Researcher: This site on a Vibrio cytochrome C biogenesis protein mixes aromatic rings with acidic and amide side chains, so a binder has to cover the rings while satisfying the polar groups beside them.

The target sequence is: MESQEGYAIVLSTTNDEESRQAIIEALLNEKLAACIQVMPISSYYQWHGEVNCDEESLMIIKILHRHYIEVERVILAHHNYQVPQVVMLPIETGFHEYLQWIQKSSK

The starting nanobody is: EVQLVESGGGLVQPGRSLTLSCAASGFTVSKWSMGWYRQAPGKQRELVAAIRNEKTNYADSVKGRFTISRDNAKNSIYLQMNSLRPEDTALYYCAAVDGYTDDYDYWGQGTQVTVSS

The predicted pose of the binder on its target:
């Protein structure tokens, strides 16, 4: 079976503050995310055969695993990039009361 | 709506210079990947120059002769073309995309550059 129980972190990045705020507000207002942490990052990638670097924000999004598809949909609906990073990392384990708080903060 | 409008093409003699302009609307040029492509008759469209943030990239055939630049106040990019050669003859297109990708989504209609004696 296809149980989607558990918890996860979703990572997404952008260089646009308006898009970041729209994603954060949509996910929190729809109760798809319990918490979203934002870190400034430098991202290195190949671009036209050379290494390029962007200054971006990393969003670390705490969710219930079962919500991933809807979380991705909301991120893509507000994201400014054509091909944004949206990846999920399952949470193997954690402090029980914190994980329970993610559950209680989610729909 | 995203729009890209090229200008500045024309007929010039070999060894002379031209500046192409691309006026953008519907997005901020400083946050996107942008570039100049060209297509000569019977050939595939090819990258000439690209800019994102403070990085630029040039096709080998134009390095040292062409310079891409950006003017954020005018929301425009430019291609300064020096030491023009007959093989630079082509229809030049402005292209844009939001994000890291170098597969461009938005294209202008092009401006013709003809280098002939």
């Amino acid at each position: 079976m296809e149980s989607q129980e558990g918890y996860a972190i979703v990572l997404s990045t952008t260089n646009d503050e308006e898009s970041r705020q729209a994603i954060i507000e949509a996910l929190l207002n729809e109760k798809l995310a319990a918490c979203i942490q934002v870190m400034p990052i430098s991202s290195y990638y190949q671009w036209h055969g050379e290494v390029n670097c962007d200054e971006e924000s990393l969003m670390i999004i705490k969710i219930l695993h079962r919500h991933y598809i809807e979380v991705e949909r909301v991120i893509l609906a507000h994201h400014n990039y054509q091909v944004p990073q949206v990846v999920m990392l399952p949470i193997e384990t954690g402090f029980h009361e914190y994980l329970q708080w993610i559950q209680k903060s989610s729909k | 709506e995203v729009q890209l409008v090229e200008s500045g093409g024309g007929l010039v003699q070999p060894g002379r210079s031209l500046t192409l302009s691309c006026a953008a609307s519907g997005f901020t040029v400083s946050k996107w990947s942008m570039g100049w492509y060209r297509q000569a008759p019977g050939k595939q469209r090819e990258l000439v120059a690209a800019i994102r943030n403070e990085k630029t990239n040039y096709a080998d055939s134009v390095k040292g002769r062409f310079t891409i630049s950006r003017d954020n106040a005018k929301n425009s990019i430019y291609l300064q073309m020096n030491s023009l050669r007959p093989e630079d003859t082509a229809l030049y297109y402005c292209a844009a995309v939001d994000g890291y990708t170098d597969d461009y989504d938005y294209w202008g209609q092009g401006t013709q550059v003809t280098v002939s004696s």

Modeller: The structures, like every gain, loss or tie I describe, are computed estimates rather than measurements. Numbering is sequential along each chain, with no antibody scheme.

Researcher: In the first round, does R to T at position 52, in the binder's CDR2, improve binding?

Modeller: No, predicted binding is worse. The arginine hydrogen-bonds to target Y45, lies against W47 and forms a salt bridge with D54. Threonine is probably too short for that job, though the variant gives no reliable pose to inspect. The start remains the best design so far.

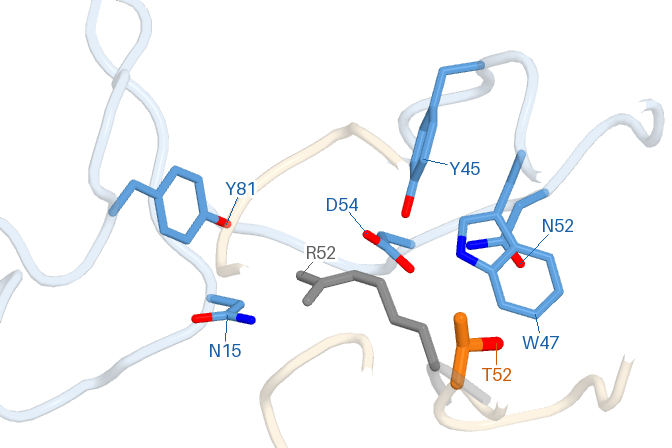
R to T at position 52, with the old side chain gray, the new one orange and target residues, including Y45, W47 and D54, blue. Only one of the repeated predictions is pictured each time, with dashes for its possible hydrogen bonds; the text counts only contacts that most of the models share.

Researcher: Which way does binding move with D to Y at position 98, in CDR3?

Modeller: Downward, in the prediction. The aspartate nestles against target loop residues N80 and Y81, and its backbone pairs with that of Q82. A ring may crowd this fit, but the variant's placement is too uncertain to tell.

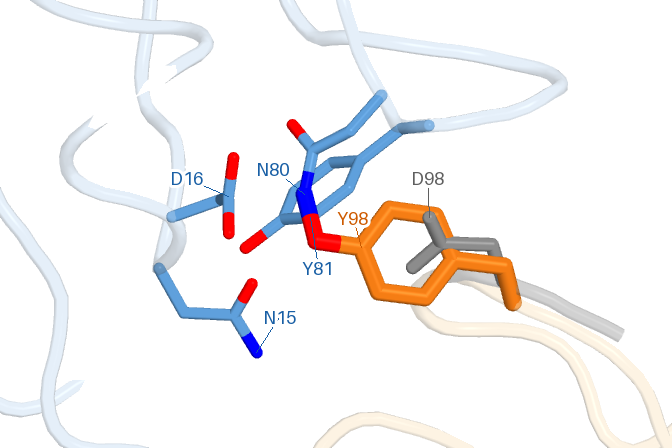
D to Y at position 98, near target N80 and Y81.

Researcher: Would you expect K to N at position 55, in CDR2, to loosen the hold?

Modeller: No, the modelled hold is about the same. Both side chains touch target N52. Asparagine adds a hydrogen bond there, while binder S33 loses its bond to target W47, perhaps an even trade. Lysine stays.

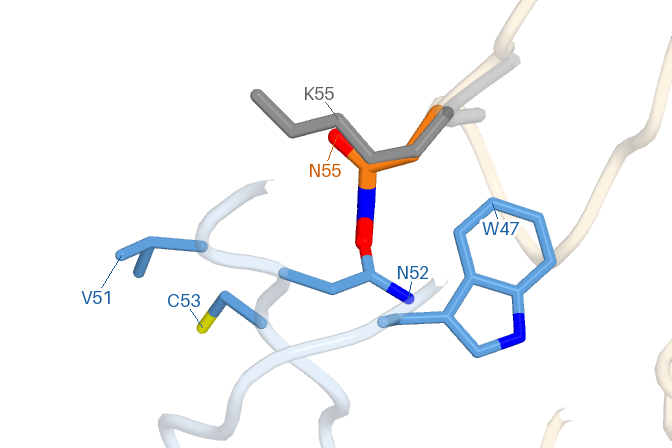
K to N at position 55, near target W47 and N52.

Researcher: Weaker or stronger with Y to K at position 100, in CDR3?

Modeller: Stronger, as predicted. Tyrosine lies against target Y45, D54, E56 and Y81, hydrogen-bonding to E56. Lysine gives up Y81 but reaches target S43, hydrogen-bonds to T13 and makes a salt bridge with E56. A positive charge plausibly suits this acidic patch. This becomes the best design so far.

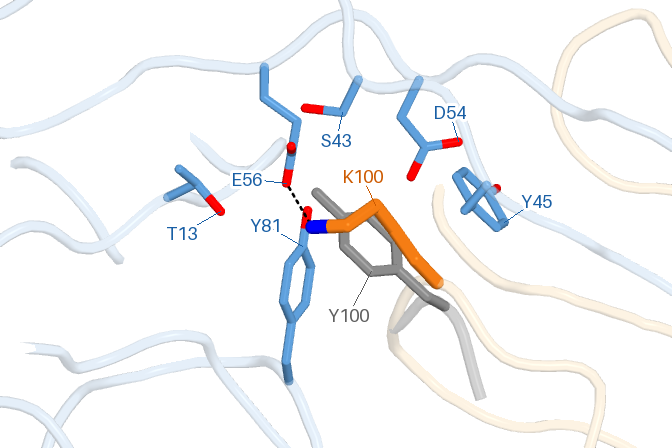
Y to K at position 100, near target T13, Y45, D54 and E56.

Researcher: Do S to T at position 33, in CDR1, and Y to E at position 106, in CDR3, disrupt association?

Modeller: No, computed association is essentially unaffected. Threonine keeps serine's hydrogen bond to target W47 and adds packing, while position 106 gives up only a glancing touch on target Q82. Binder D103 gains a backbone hydrogen bond to that glutamine, but binder K100 loses some packing. Neither swap is kept.

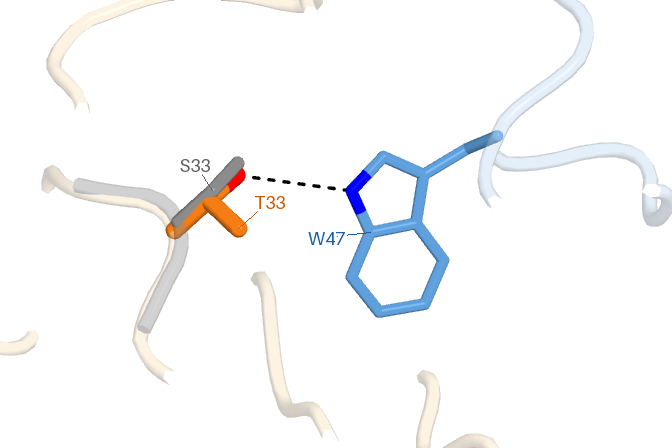
S to T at position 33, beside target W47.

Researcher: Does N to Y at position 53, in CDR2, make it bind better?

Modeller: No, it is predicted to bind worse. Asparagine hydrogen-bonds to target D54 and the backbone of C53. Tyrosine bonds to target N15 instead, and binder K55 loses contact with target W47 and E50. The ring may unsettle CDR2's fit along the strand.

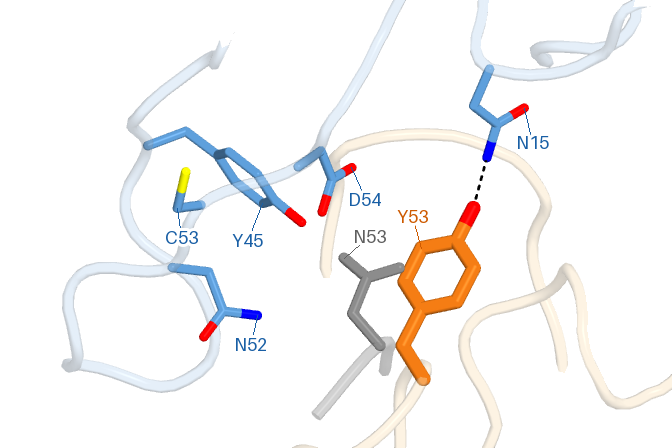
N to Y at position 53, near target N15, C53 and D54.

Researcher: Where does binding go with K to P at position 100 and D to N at position 105, both in CDR3?

Modeller: Nowhere much; the prediction stays flat. Proline rests on target Y45 and Y81 without lysine's polar bonds, and asparagine touches target Q82 without aspartate's hydrogen bond. Those losses don't explain a tie, and one swap could be offsetting the other. The pair is not kept.

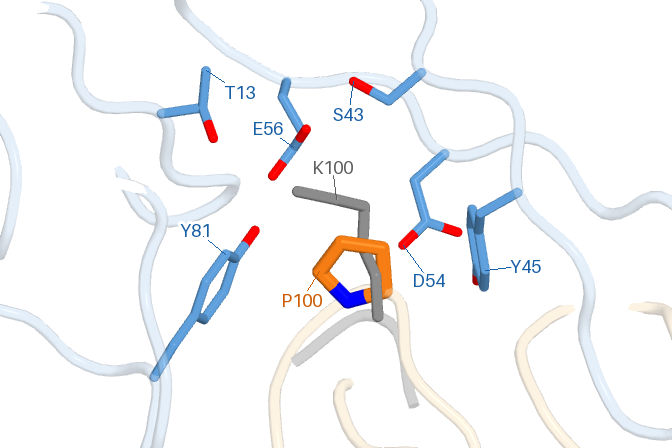
K to P at position 100, near target Y45, E56 and Y81.

Researcher: Would T to Y at position 101, in CDR3, loosen the hold?

Modeller: Yes, the modelled hold loosens. The backbone bond to target W47 survives, and tyrosine adds packing and a hydrogen bond at target V83. However, binder K55 no longer lies against target E50, nor binder K100 against target S43 and E56. Accommodating the ring may cost more than it returns.

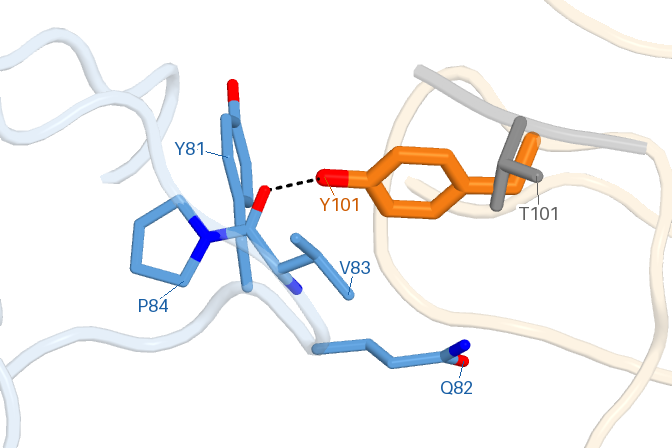
T to Y at position 101, near target Q82 and V83.

Researcher: Weaker or stronger with S to D at position 33 and D to R at position 98?

Modeller: Far weaker, by prediction. Serine's hydrogen bond to target W47 and aspartate's fit against target N80, Y81 and Q82 are both at stake. No trustworthy pose emerges, and the blame can't be divided between the swaps.

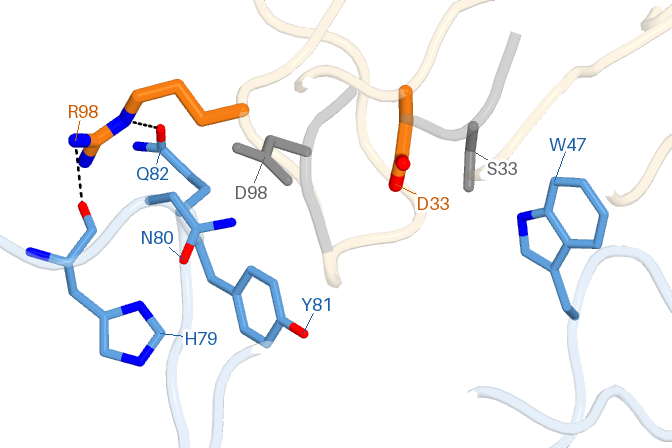
D to R at position 98 and S to D at position 33, with target W47, N80, Y81 and Q82.

Researcher: Do R to K at position 52 and K to F at position 100 disrupt association?

Modeller: Yes, computed association suffers. Lysine at 52 reproduces arginine's contacts, while phenylalanine keeps the packing at 100 but loses the bonds to target T13 and E56. Binder K31, N53 and D98 also lose polar contacts, although K31 finds another. This round alone can't separate the swaps.

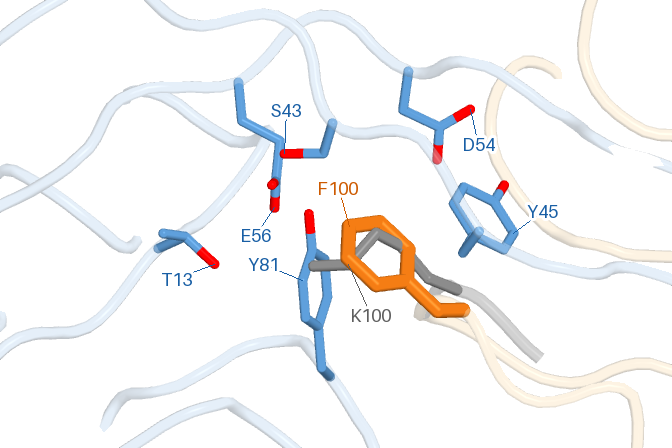
K to F at position 100, near target Y45, D54 and E56.

Researcher: Do D to T at position 102 and D to N at position 105, both in CDR3, improve binding?

Modeller: Yes, predicted binding rises greatly. Threonine gives up a hydrogen bond to target H48's backbone and sits against both W47 and H48. Asparagine keeps the contacts with target Q82. Binder R52 and N53 gain hydrogen bonds to target N52, and binder K100 gains a salt bridge to target D54, though binder K55 loses its own with target E50. Shedding negative charge may help against this acidic surface, but neither swap is isolated. Both enter the best design so far.

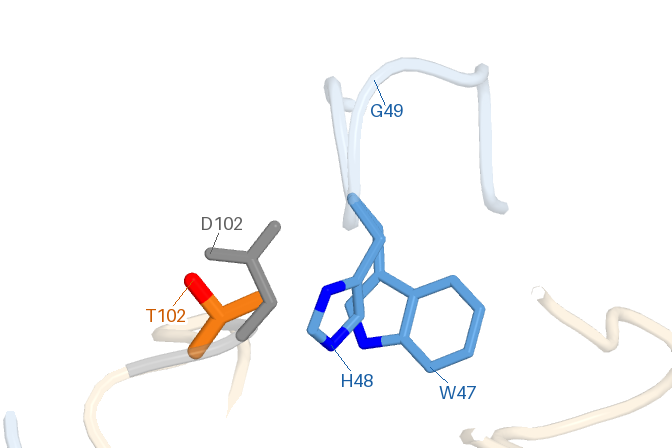
D to T at position 102, near target W47 and H48.

Researcher: Which way does binding move with R to K at position 52 alone?

Modeller: It stays about level in the prediction. Lysine preserves the contacts with target Y45, W47, N52 and D54, while binder K31 trades its polar bonds for packing on target N15. That points to phenylalanine as the problem in the earlier pairing, although the background has changed. Arginine stays.

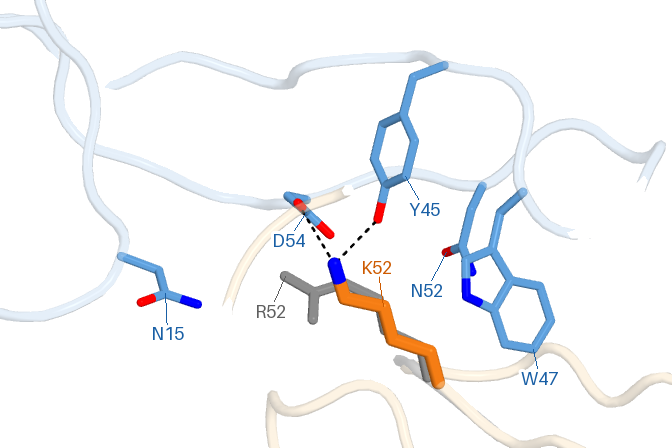
R to K at position 52, near target Y45, W47 and D54.

Researcher: Would you expect N to G at position 53 to loosen the hold?

Modeller: Yes, it is expected to loosen. Asparagine's hydrogen bonds to target N52, C53 and D54 vanish, and glycine makes no lasting contact. Binder R52 and K100 also lose bonds to that strand, suggesting that asparagine steadies a wider network.

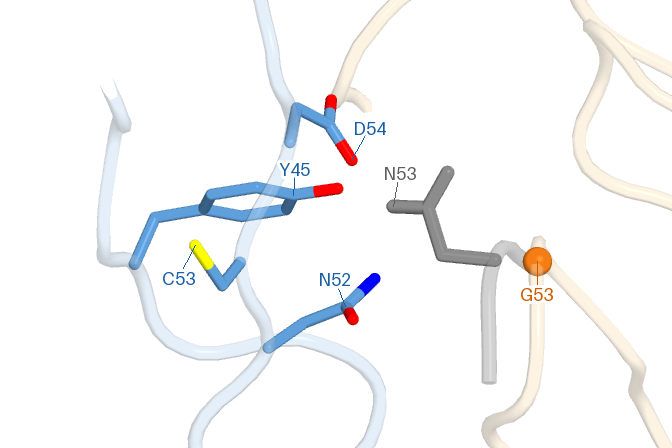
N to G at position 53, near target N52, C53 and D54.

Researcher: Weaker or stronger with N to K at position 53?

Modeller: Weaker, as modelled. Lysine keeps the bond to target C53's backbone and forms a salt bridge with D54, but drops the bond to N52. Binder K100 loses its bridge to target D54, so the lysines may be competing for one partner.

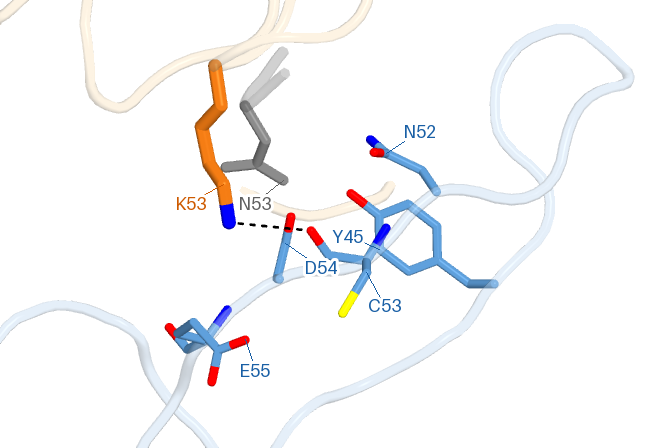
N to K at position 53, near target N52, C53 and D54.

Researcher: Do D to Q at position 98 and K to Y at position 100 disrupt association?

Modeller: Yes, severely, in the prediction. Glutamine keeps the packing and backbone pairing but loses the hydrogen bond to target N80. Tyrosine replaces salt bridges to target D54 and E56 with hydrogen bonds to S43 and E56. That fits lysine's earlier advantage over tyrosine, though glutamine's share is unknown.

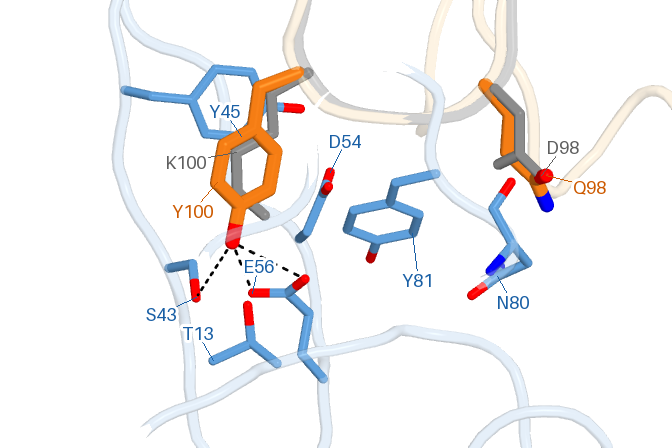
K to Y at position 100 and D to Q at position 98, with target D54, E56 and N80.

Researcher: Does G to R at position 99, in CDR3, make it bind better?

Modeller: No, predicted binding is far worse. Glycine only grazes target Y81. Arginine reaches target V83, but binder V97 parts from target Q82 and binder D98 from target N80. Glycine's small size or backbone freedom probably lets its neighbours settle.

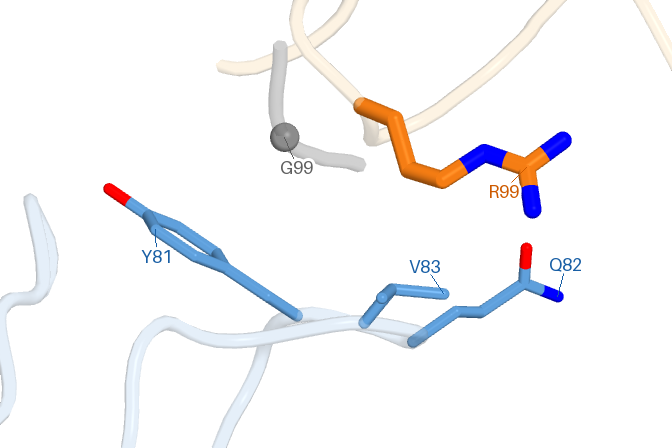
G to R at position 99, near target Y81, Q82 and V83.

Researcher: Where does binding go with R to A at position 52 and N to S at position 105?

Modeller: Sharply downward, as computed, with no dependable pose. Alanine cannot supply arginine's salt bridge to target D54, and serine may fall short of target Q82, which asparagine bonds to. The earlier threonine result makes position 52 a suspect without clearing position 105.

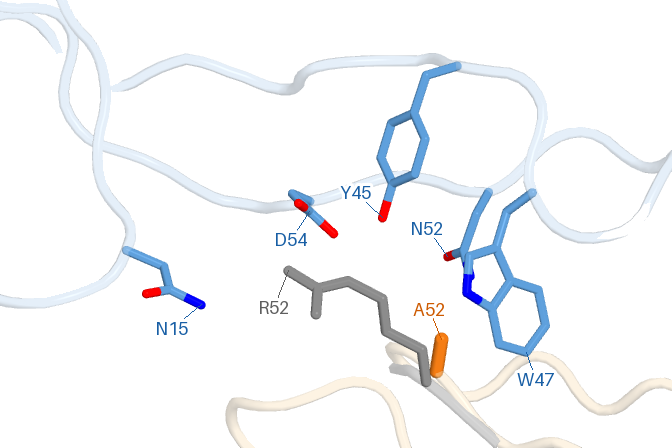
R to A at position 52, laid onto the earlier design's pose, near target Y45, W47 and D54.

Researcher: Which design ranks highest overall?

Modeller: The one with Y to K at position 100, D to T at position 102 and D to N at position 105. Its predicted binding is far better than the start's, with moderate confidence in the modelled interface.

Its sequence is: EVQLVESGGGLVQPGRSLTLSCAASGFTVSKWSMGWYRQAPGKQRELVAAIRNEKTNYADSVKGRFTISRDNAKNSIYLQMNSLRPEDTALYYCAAVDGKTTDYNYWGQGTQVTVSS

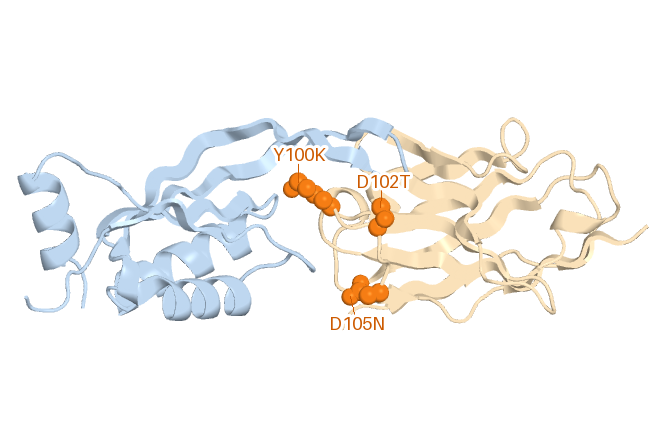
The whole final complex, with the target pale blue, the binder pale orange and side chains that differ from the start as orange spheres.

Researcher: So what does this target want from a binder?

Modeller: The predictions favor long, positive side chains at its acidic strand: arginine or lysine at binder position 52 for target D54, and lysine at 100 for target D54 and E56, although proline at 100 ties in one paired swap. Asparagine at 53 supplies hydrogen bonds along the same strand. They also favor neutral threonine at 102 and asparagine at 105, as a pair, facing target W47, H48 and Q82. Aspartate at 98 and glycine at 99 suit the target loop around Y81.

They disfavor short side chains at binder position 52, glycine, lysine or tyrosine at 53, added bulk at 98, 99 or 101, and aromatic rings at 100. Here a new contact seems worth little when other residues lose theirs to make room for it.